The target was a Fido domain-containing protein from Bacillota.

Target sequence: MIYPSLEQIISDQAMIVQYTGGSPGIKDQKLLESAYYNPLQTFEGEELYPAIEEKFAVLCYGLGQNHSFQDGNKRIAVHTLTVGLEVNGIEITYTQQELIGLGLAIAQSQCSKDCILKWIEEHKKSI

Starting minibinder sequence: MSEDQIFPELKKRLRARFEEAIAAGILIPAKTGDDADPAAQADFSVYQELAMETYREILEEMKQ

The predicted pose of the binder on its target:
Amino acid sequence: MIYPSLEQIISDQAMIVQYTGGSPGIKDQKLLESAYYNPLQTFEGEELYPAIEEKFAVLCYGLGQNHSFQDGNKRIAVHTLTVGLEVNGIEITYTQQELIGLGLAIAQSQCSKDCILKWIEEHKKSI
Amino acid sequence: MSEDQIFPELKKRLRARFEEAIAAGILIPAKTGDDADPAAQADFSVYQELAMETYREILEEMKQ
């Protein structure tokens, strides 16, 4: 499994806002760390989220919901999701409108982990 | 390239592509971080498309 470091996510947020608007920076370090480590949690030596899709769905949800960055929380959430899936060989297709809509739904508490997982399955490239 | 270099390499290439587009006058970055602003949404759409194109190029290079 290829998984971004926390430093990579922080750098990605800064770059996203540099080119698409907003301010870089961490608003709440503890909430950021919570969003980052939650997908990697284990219980009694077993991963709480064993599937790659589950890990990235939980990560996406935490980044979009926690307001951990000054700006760009929706953008970093969906950017991290899509790149994370592709690097792990999970090909998805979507319109930019669908992607922006997902980010908005997460931020408005209208799409949780299970909703994001359904979104991923619906957008997987057919063979 | 090793797996731990994928994300740094993506950012390096993506930055170069964005700076080129700005210098050419093709892209004018939004001034605000308001996700409701259509200009900011359009800029993110371009960012995301270029990121995914760049990333697929990196992945293809790794298969060779």

All structures and binding outcomes described here were computed predictions, with no measured affinities behind them.

Round 1 applied Asp43→Phe + Gln48→Val to the starting binder, the first baseline, and the variant ranked far worse. Both positions lay in the binder's second helix. Asp43 had rested against target Thr20, while Gln48 had hydrogen-bonded to target His79, Thr82 and Tyr94 and packed against Gln96 and Leu99. A valine side chain cannot form such bonds, which may have mattered, but the variant could not be placed reliably on the target, and neither edit could be blamed alone.

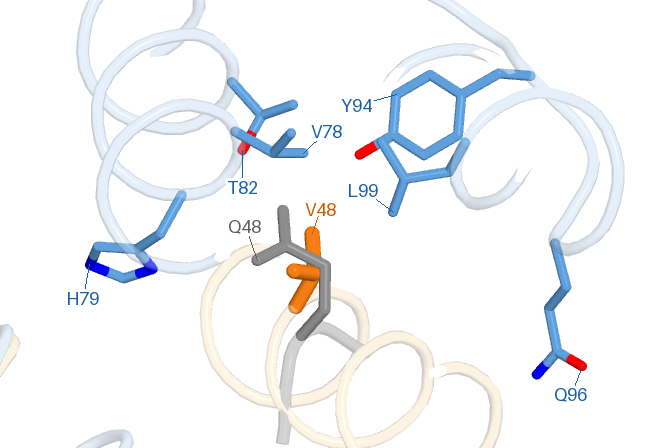
Gln48→Val is shown near target His79, Thr82 and Tyr94, with the old side chain gray, the new one orange and target residues blue. The close-ups each come from a single predicted structure, whose polar contacts are dashed; some don't hold up in repeat predictions, and the text doesn't count them.

In round 2, Pro29→Ile + Gln48→Tyr was predicted to impair binding. In the binder's loop, Ile29 kept proline's contact with target Tyr19. Tyr48 lay against target Val78 and Leu99 without glutamine's hydrogen bonds, and binder Phe44 lost touch with target Ile16. Although tyrosine has a hydroxyl group, its long, rigid ring probably could not present that group to the same partners.

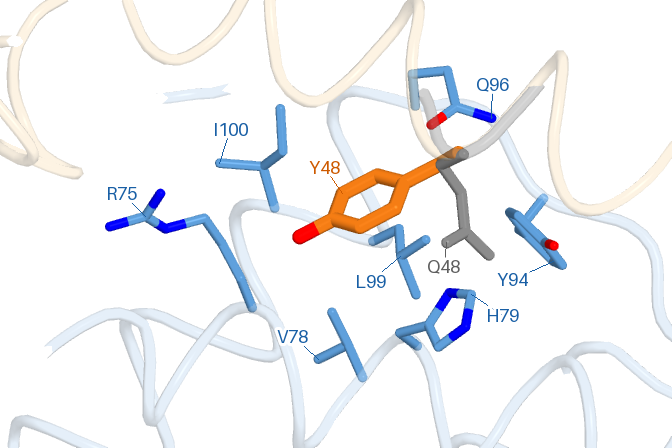
Gln48→Tyr is shown with target Val78, His79, Tyr94 and Leu99.

Round 3 tested Arg15→Met + Phe44→Asn, which was far inferior by the score. Arg15, in the binder's first helix, had packed against target Met15 and hydrogen-bonded to Gln18. Phe44, in the second, had contacted target Ile16, Thr20, Arg75 and Val78. A polar amide may have suited that patch poorly, but no dependable model of the complex emerged to show what either edit did.

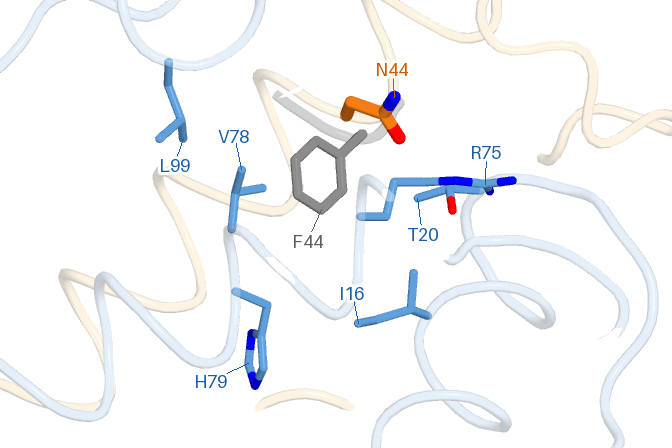
Phe44→Asn is shown with target Ile16, Thr20, Arg75 and Val78.

Glu3→Asp, in round 4, left the ranking about the same. The shorter acid, near the start of the first helix, still touched target Ile2. Elsewhere, the backbone of binder Gly33 lost its hydrogen bond to target Arg75 at no evident cost. The edit was not kept.

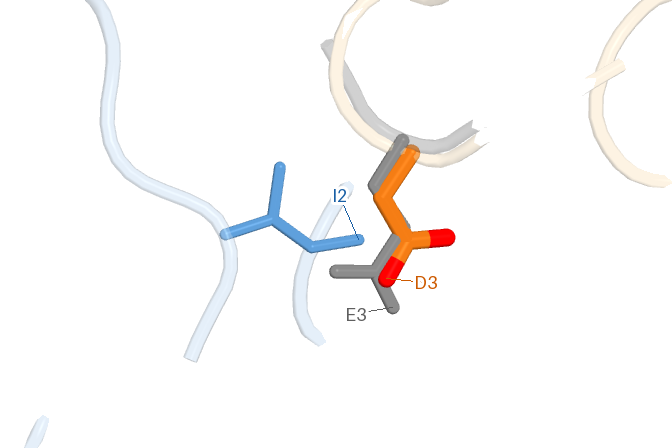
Glu3→Asp is shown beside target Ile2.

Round 5 combined Ala40→Phe + Gln48→Met and ranked worse. Ala40, in the second helix, had only grazed target Thr20, whereas Phe40 reached target Arg75, and a backbone hydrogen bond formed between binder Thr32 and target Gly22. Met48 packed against target His79 and Leu99 but made none of the amide's hydrogen bonds. The first helix also lost contacts with target Asp12, Met15 and Val83. Together with rounds 1 and 2, this suggested that filling the space at position 48 was no substitute for polar bonding.

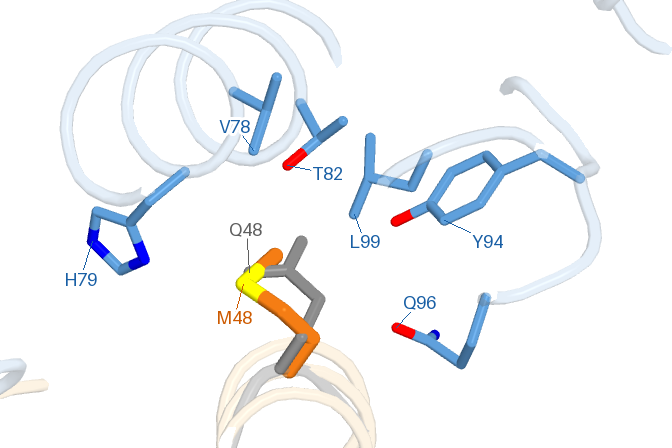
Gln48→Met is shown with target His79, Thr82, Tyr94 and Leu99.

In round 6, Thr32→His scored about level with the baseline and was set aside. Threonine at this loop position had merely brushed target Thr20, Gly21 and Gly22, and histidine only skimmed the glycines. The larger side chain found no new partner.

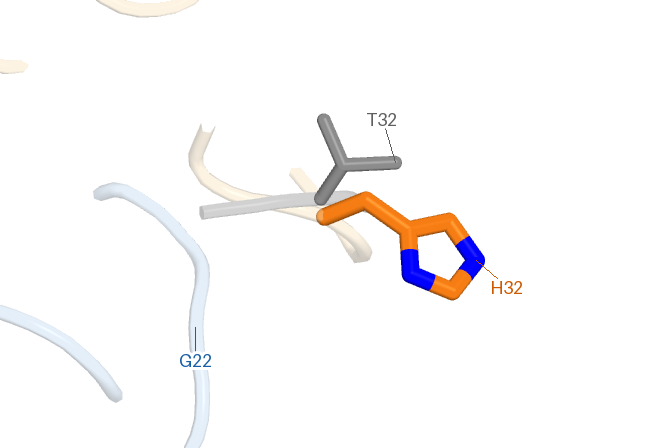
Thr32→His is shown near target Gly22.

Round 7 introduced Arg56→Asn, with little predicted effect on binding. Arg56, in the second helix, had formed a salt bridge with target Glu86, while the shorter, neutral asparagine made no lasting contact. Binder Met52 also parted from Glu86, and binder Phe44 gained a contact with target His79. The salt bridge thus appeared dispensable, though the baseline retained arginine.

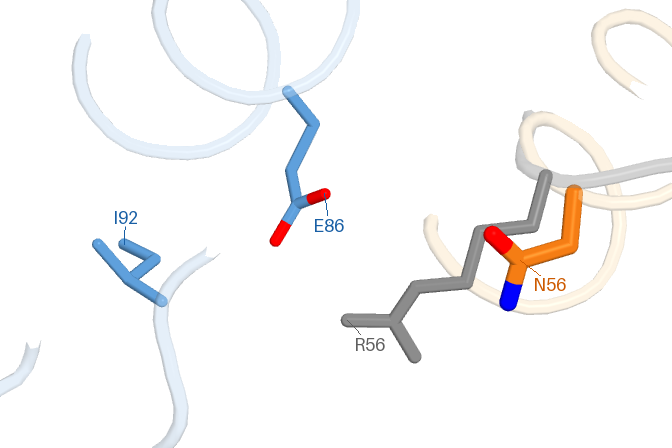
Arg56→Asn is shown with target Glu86 and Ile92.

Arg15→Lys + Glu49→Lys, in round 8, ranked about the same and was not adopted. Lys15 preserved the packing against target Met15 but not the hydrogen bond to Gln18. In the second helix, Lys49 gave up glutamate's contact with target Gln96. The salt bridge between binder Lys11 and target Asp12 disappeared as well. These polar contacts seemed to add little, perhaps because water competes well for such groups.

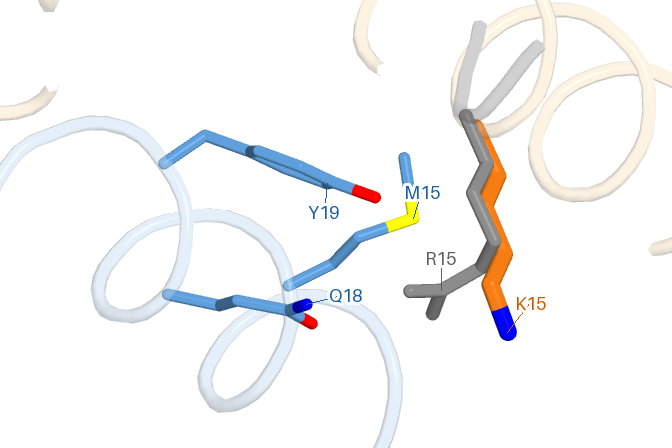
Arg15→Lys is shown with target Met15, Gln18 and Tyr19.

Round 9 paired Glu3→Arg + Phe44→Ile and was predicted to impair binding severely. The first edit reversed a charge beside target Ile2, and the second replaced a flat ring with a branched side chain beside target Arg75 and Val78. Either could have disturbed the fit, but the modelled placement was too uncertain to supply new contacts.

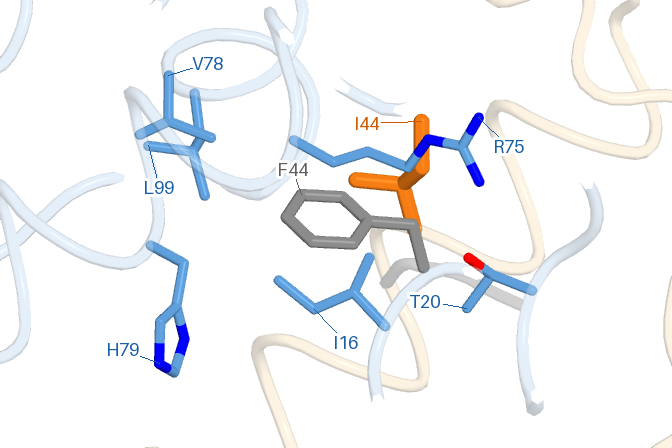
Phe44→Ile is shown with target Ile16, Thr20, Arg75 and Val78.

In round 10, Phe7→Tyr + Ala40→Val ranked far better, and both edits entered the baseline. Tyr7, in the first helix, kept the ring's contacts with target Ile2, Pro4, Gln8, Val83 and Val87. Val40 reached target Arg75, whose long hydrocarbon stem can support nonpolar packing. Binder Thr32 gained a backbone hydrogen bond with target Gly22, and binder Phe44 met target His79. Meanwhile, binder Leu10, Lys11 and Glu49 lost their respective contacts with target Val83, Asp12 and Gln96.

Better seating of the loop and second helix was a plausible explanation. Phe40 had been accompanied by similar contacts in round 5, where the change at position 48 may have outweighed them. Neither Tyr7 nor Val40 was tested alone, however, so the gain belonged to the pair.

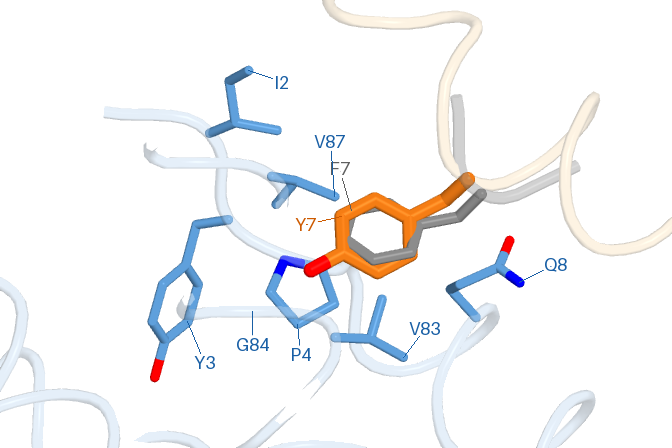
Phe7→Tyr is shown with target Ile2, Pro4, Gln8, Val83 and Val87.

Round 11 tested Gln41→Asp + Ser45→Ala, which was far inferior to the new baseline by the score. Both second-helix positions kept their target partners, Ile100 and Gln96 respectively. Binder Tyr47 lost a contact with target His79, while binder Met52 gained one with target Glu86. A charge beside nonpolar Ile100 may have been costly, but these modest shifts did not explain so large a drop.

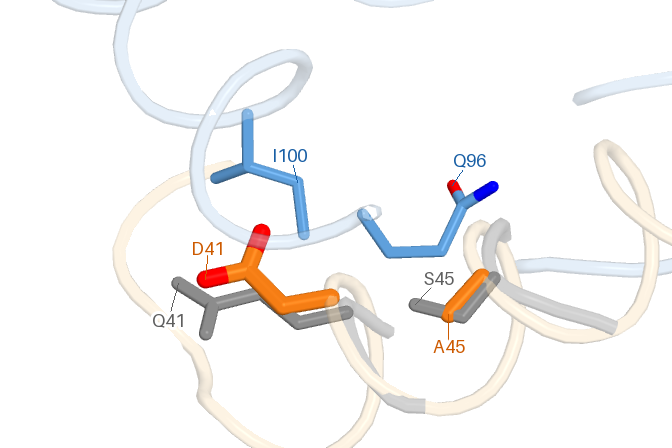
Gln41→Asp + Ser45→Ala is shown with target Gln96 and Ile100.

Lys11→Ala + Asp43→Ala, in round 12, was predicted to improve binding and was carried forward. Lys11, in the first helix, had hydrogen-bonded to target Ser11 and packed against Ser11 and Met15, whereas alanine scarcely reached the target. Ala43 still touched target Thr20. In the binder's loop, Ala30 gained a backbone hydrogen bond with Thr20, and Leu27 settled against target Tyr19. Binder Phe18 replaced Leu14 against target Met15, while binder Phe44 and Tyr47 lost contact with target Ile16 and His79, respectively. Trimming the charged side chains may have let the loop lie closer, though the edits' separate shares remained unknown.

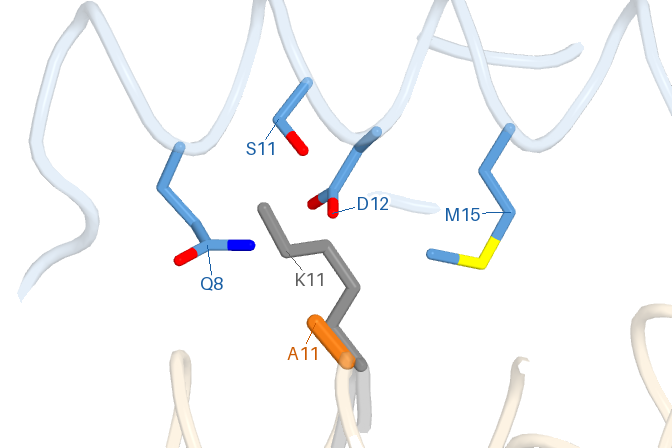
Lys11→Ala is shown with target Gln8, Ser11, Asp12 and Met15.

Round 13 introduced Phe44→Thr + Ser45→Thr, which ranked about level and left the baseline unchanged. Phe44 had touched target Thr20, Arg75, Val78 and His79, but Thr44 retained only Arg75. Thr45 stayed against target Gln96, which binder Gln48 no longer touched. An aromatic ring at position 44 was therefore not essential in this background, and the contacts did not reveal why so much packing could be spared.

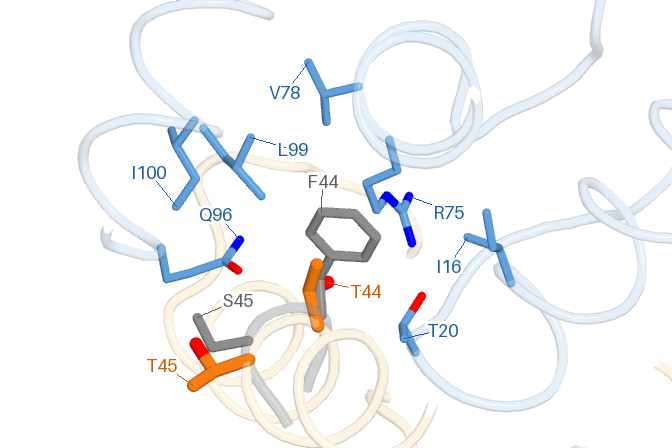
Phe44→Thr + Ser45→Thr is shown with target Thr20, Arg75, Val78 and Gln96.

In round 14, Phe18→Gln + Gln48→His was roughly equivalent by the score and was not retained. In the first helix, binder Gln18 kept the contact with target Tyr19 but lost target Met15. His48 hydrogen-bonded to target His79, Thr82 and Tyr94, just as glutamine had. Histidine's ring nitrogens can donate and accept hydrogen bonds at about the reach of glutamine's amide, which probably distinguished it from valine, tyrosine and methionine here.

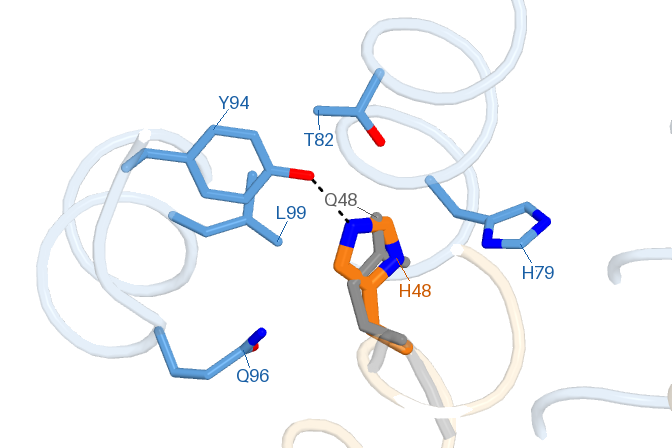
Gln48→His is shown with target His79, Thr82 and Tyr94.

Round 15 made the single edit Tyr55→Leu, which ranked better and joined the baseline. Late in the second helix, tyrosine had packed against target Glu86 and Val87 and hydrogen-bonded to their backbone. Leucine gave up those bonds, kept the packing and also reached target Val83. Binder Leu10 regained Val83, and binder Met52 regained Glu86. Here the credit went to one edit, and the likely reason was that a compact aliphatic side chain fitted the valine patch more closely than a long phenol.

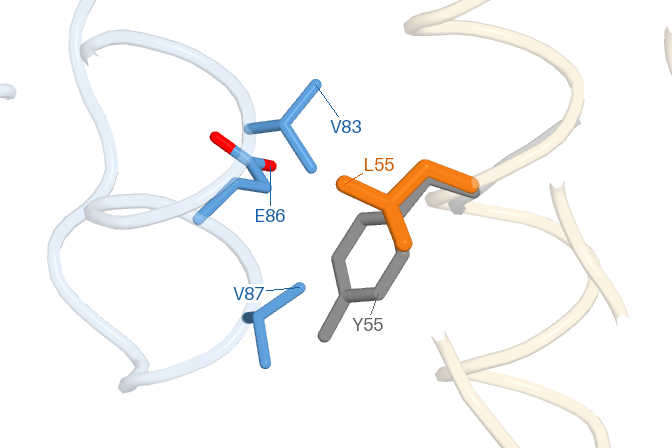
Tyr55→Leu is shown with target Val83, Glu86 and Val87.

Phe44→Thr + Gln48→His, in round 16, left predicted binding about unchanged and was not kept. Thr44 again touched only target Arg75. His48 packed against target Thr82, Tyr94 and Leu99 but hydrogen-bonded only to Tyr94. The backbone of binder Ser45 gained a bond to target Gln96, while binder Tyr7 and Gln41 lost target Val87 and Ile100, respectively. Part of the polar network at position 48 apparently sufficed in this setting.

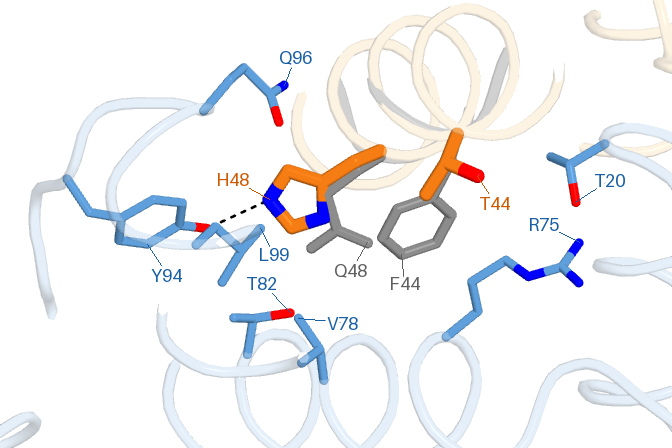
Phe44→Thr + Gln48→His is shown with target Arg75, Thr82, Tyr94 and Leu99.

Round 17 tested Tyr7→Asp + Phe44→Tyr, and the variant ranked far worse. No trustworthy bound arrangement was obtained. Aspartate put a small, charged group where a ring had covered target Ile2, Pro4, Val83 and Val87, a probable mismatch with that nonpolar surface. The added hydroxyl at position 44, near target Thr20, Arg75 and Val78, could also have contributed.

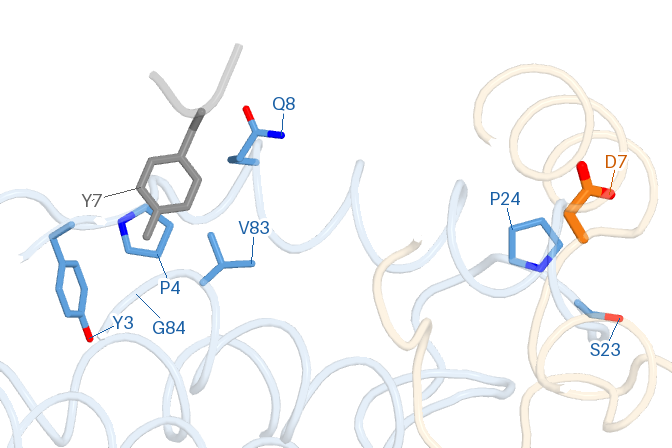
Tyr7→Asp, laid onto the earlier design's pose, is shown with target Pro4, Gln8 and Val83.

In round 18, Thr32→Leu was inferior by the score. Leucine only grazed target Thr20, Gly21 and Gly22, and the backbone hydrogen bond to Gly22 vanished. Binder Ala30 lost its bond to target Thr20, and binder Leu27 and Phe18 lost target Tyr19 and Met15, respectively. New contacts from binder Leu14, Arg15 and Phe44 evidently did not compensate. Threonine may have supported a loop shape that allowed backbone pairing. Histidine had been tolerated in round 6, but that baseline had lacked these backbone bonds.

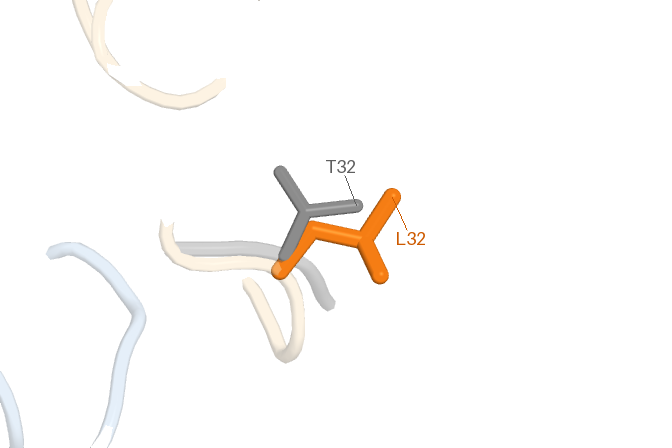
Thr32→Leu is shown with no target residue close enough to be drawn.

The best design overall came from round 15 and ranked far better than the start. It carried Phe7→Tyr + Lys11→Ala + Ala40→Val + Asp43→Ala + Tyr55→Leu, and its interface was predicted with confidence.

Final sequence: MSEDQIYPELAKRLRARFEEAIAAGILIPAKTGDDADPAVQAAFSVYQELAMETLREILEEMKQ

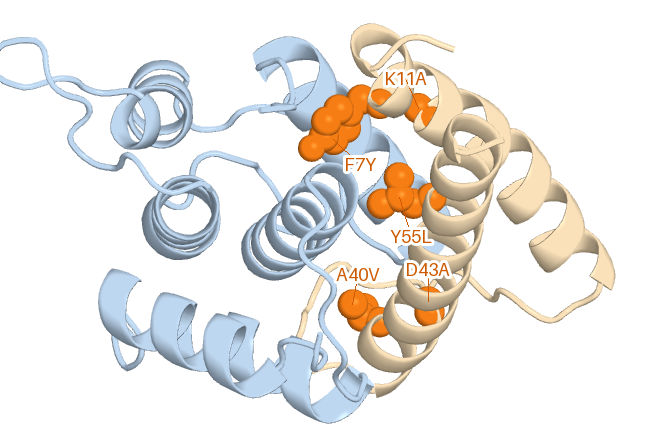
The final complex is shown with the target pale blue, the binder pale orange and side chains differing from the start as orange spheres.

Against this target, the predictions favored an aromatic ring at binder position 7 and a compact hydrophobe such as leucine at 55, both covering target Val83 and Val87. At 48 they favored glutamine or histidine, able to hydrogen-bond within the site formed by target His79, Thr82 and Tyr94. Valine at 40, against target Arg75, and alanines at 11 and 43 were favored as parts of paired edits. In the preferred model, binder Phe18, Ile22, Leu27, Pro29 and Tyr47 surrounded target Tyr19, the backbones of binder Ala30 and Thr32 paired with target Thr20 and Gly22, and binder Asp35, never varied, formed salt bridges with target Lys74 and Arg75. Position 44 accepted phenylalanine or, in later backgrounds, threonine.

The clearest single edit to avoid was leucine at 32 once the loop had paired. Variants with valine, tyrosine or methionine at 48, aspartate at 7 or 41, or asparagine, isoleucine or tyrosine at 44 were also disfavored, although each carried a second edit. Overall, predicted binding appeared to depend more on close nonpolar packing, a seated loop and the polar site at 48 than on the salt bridges from binder positions 11 and 56.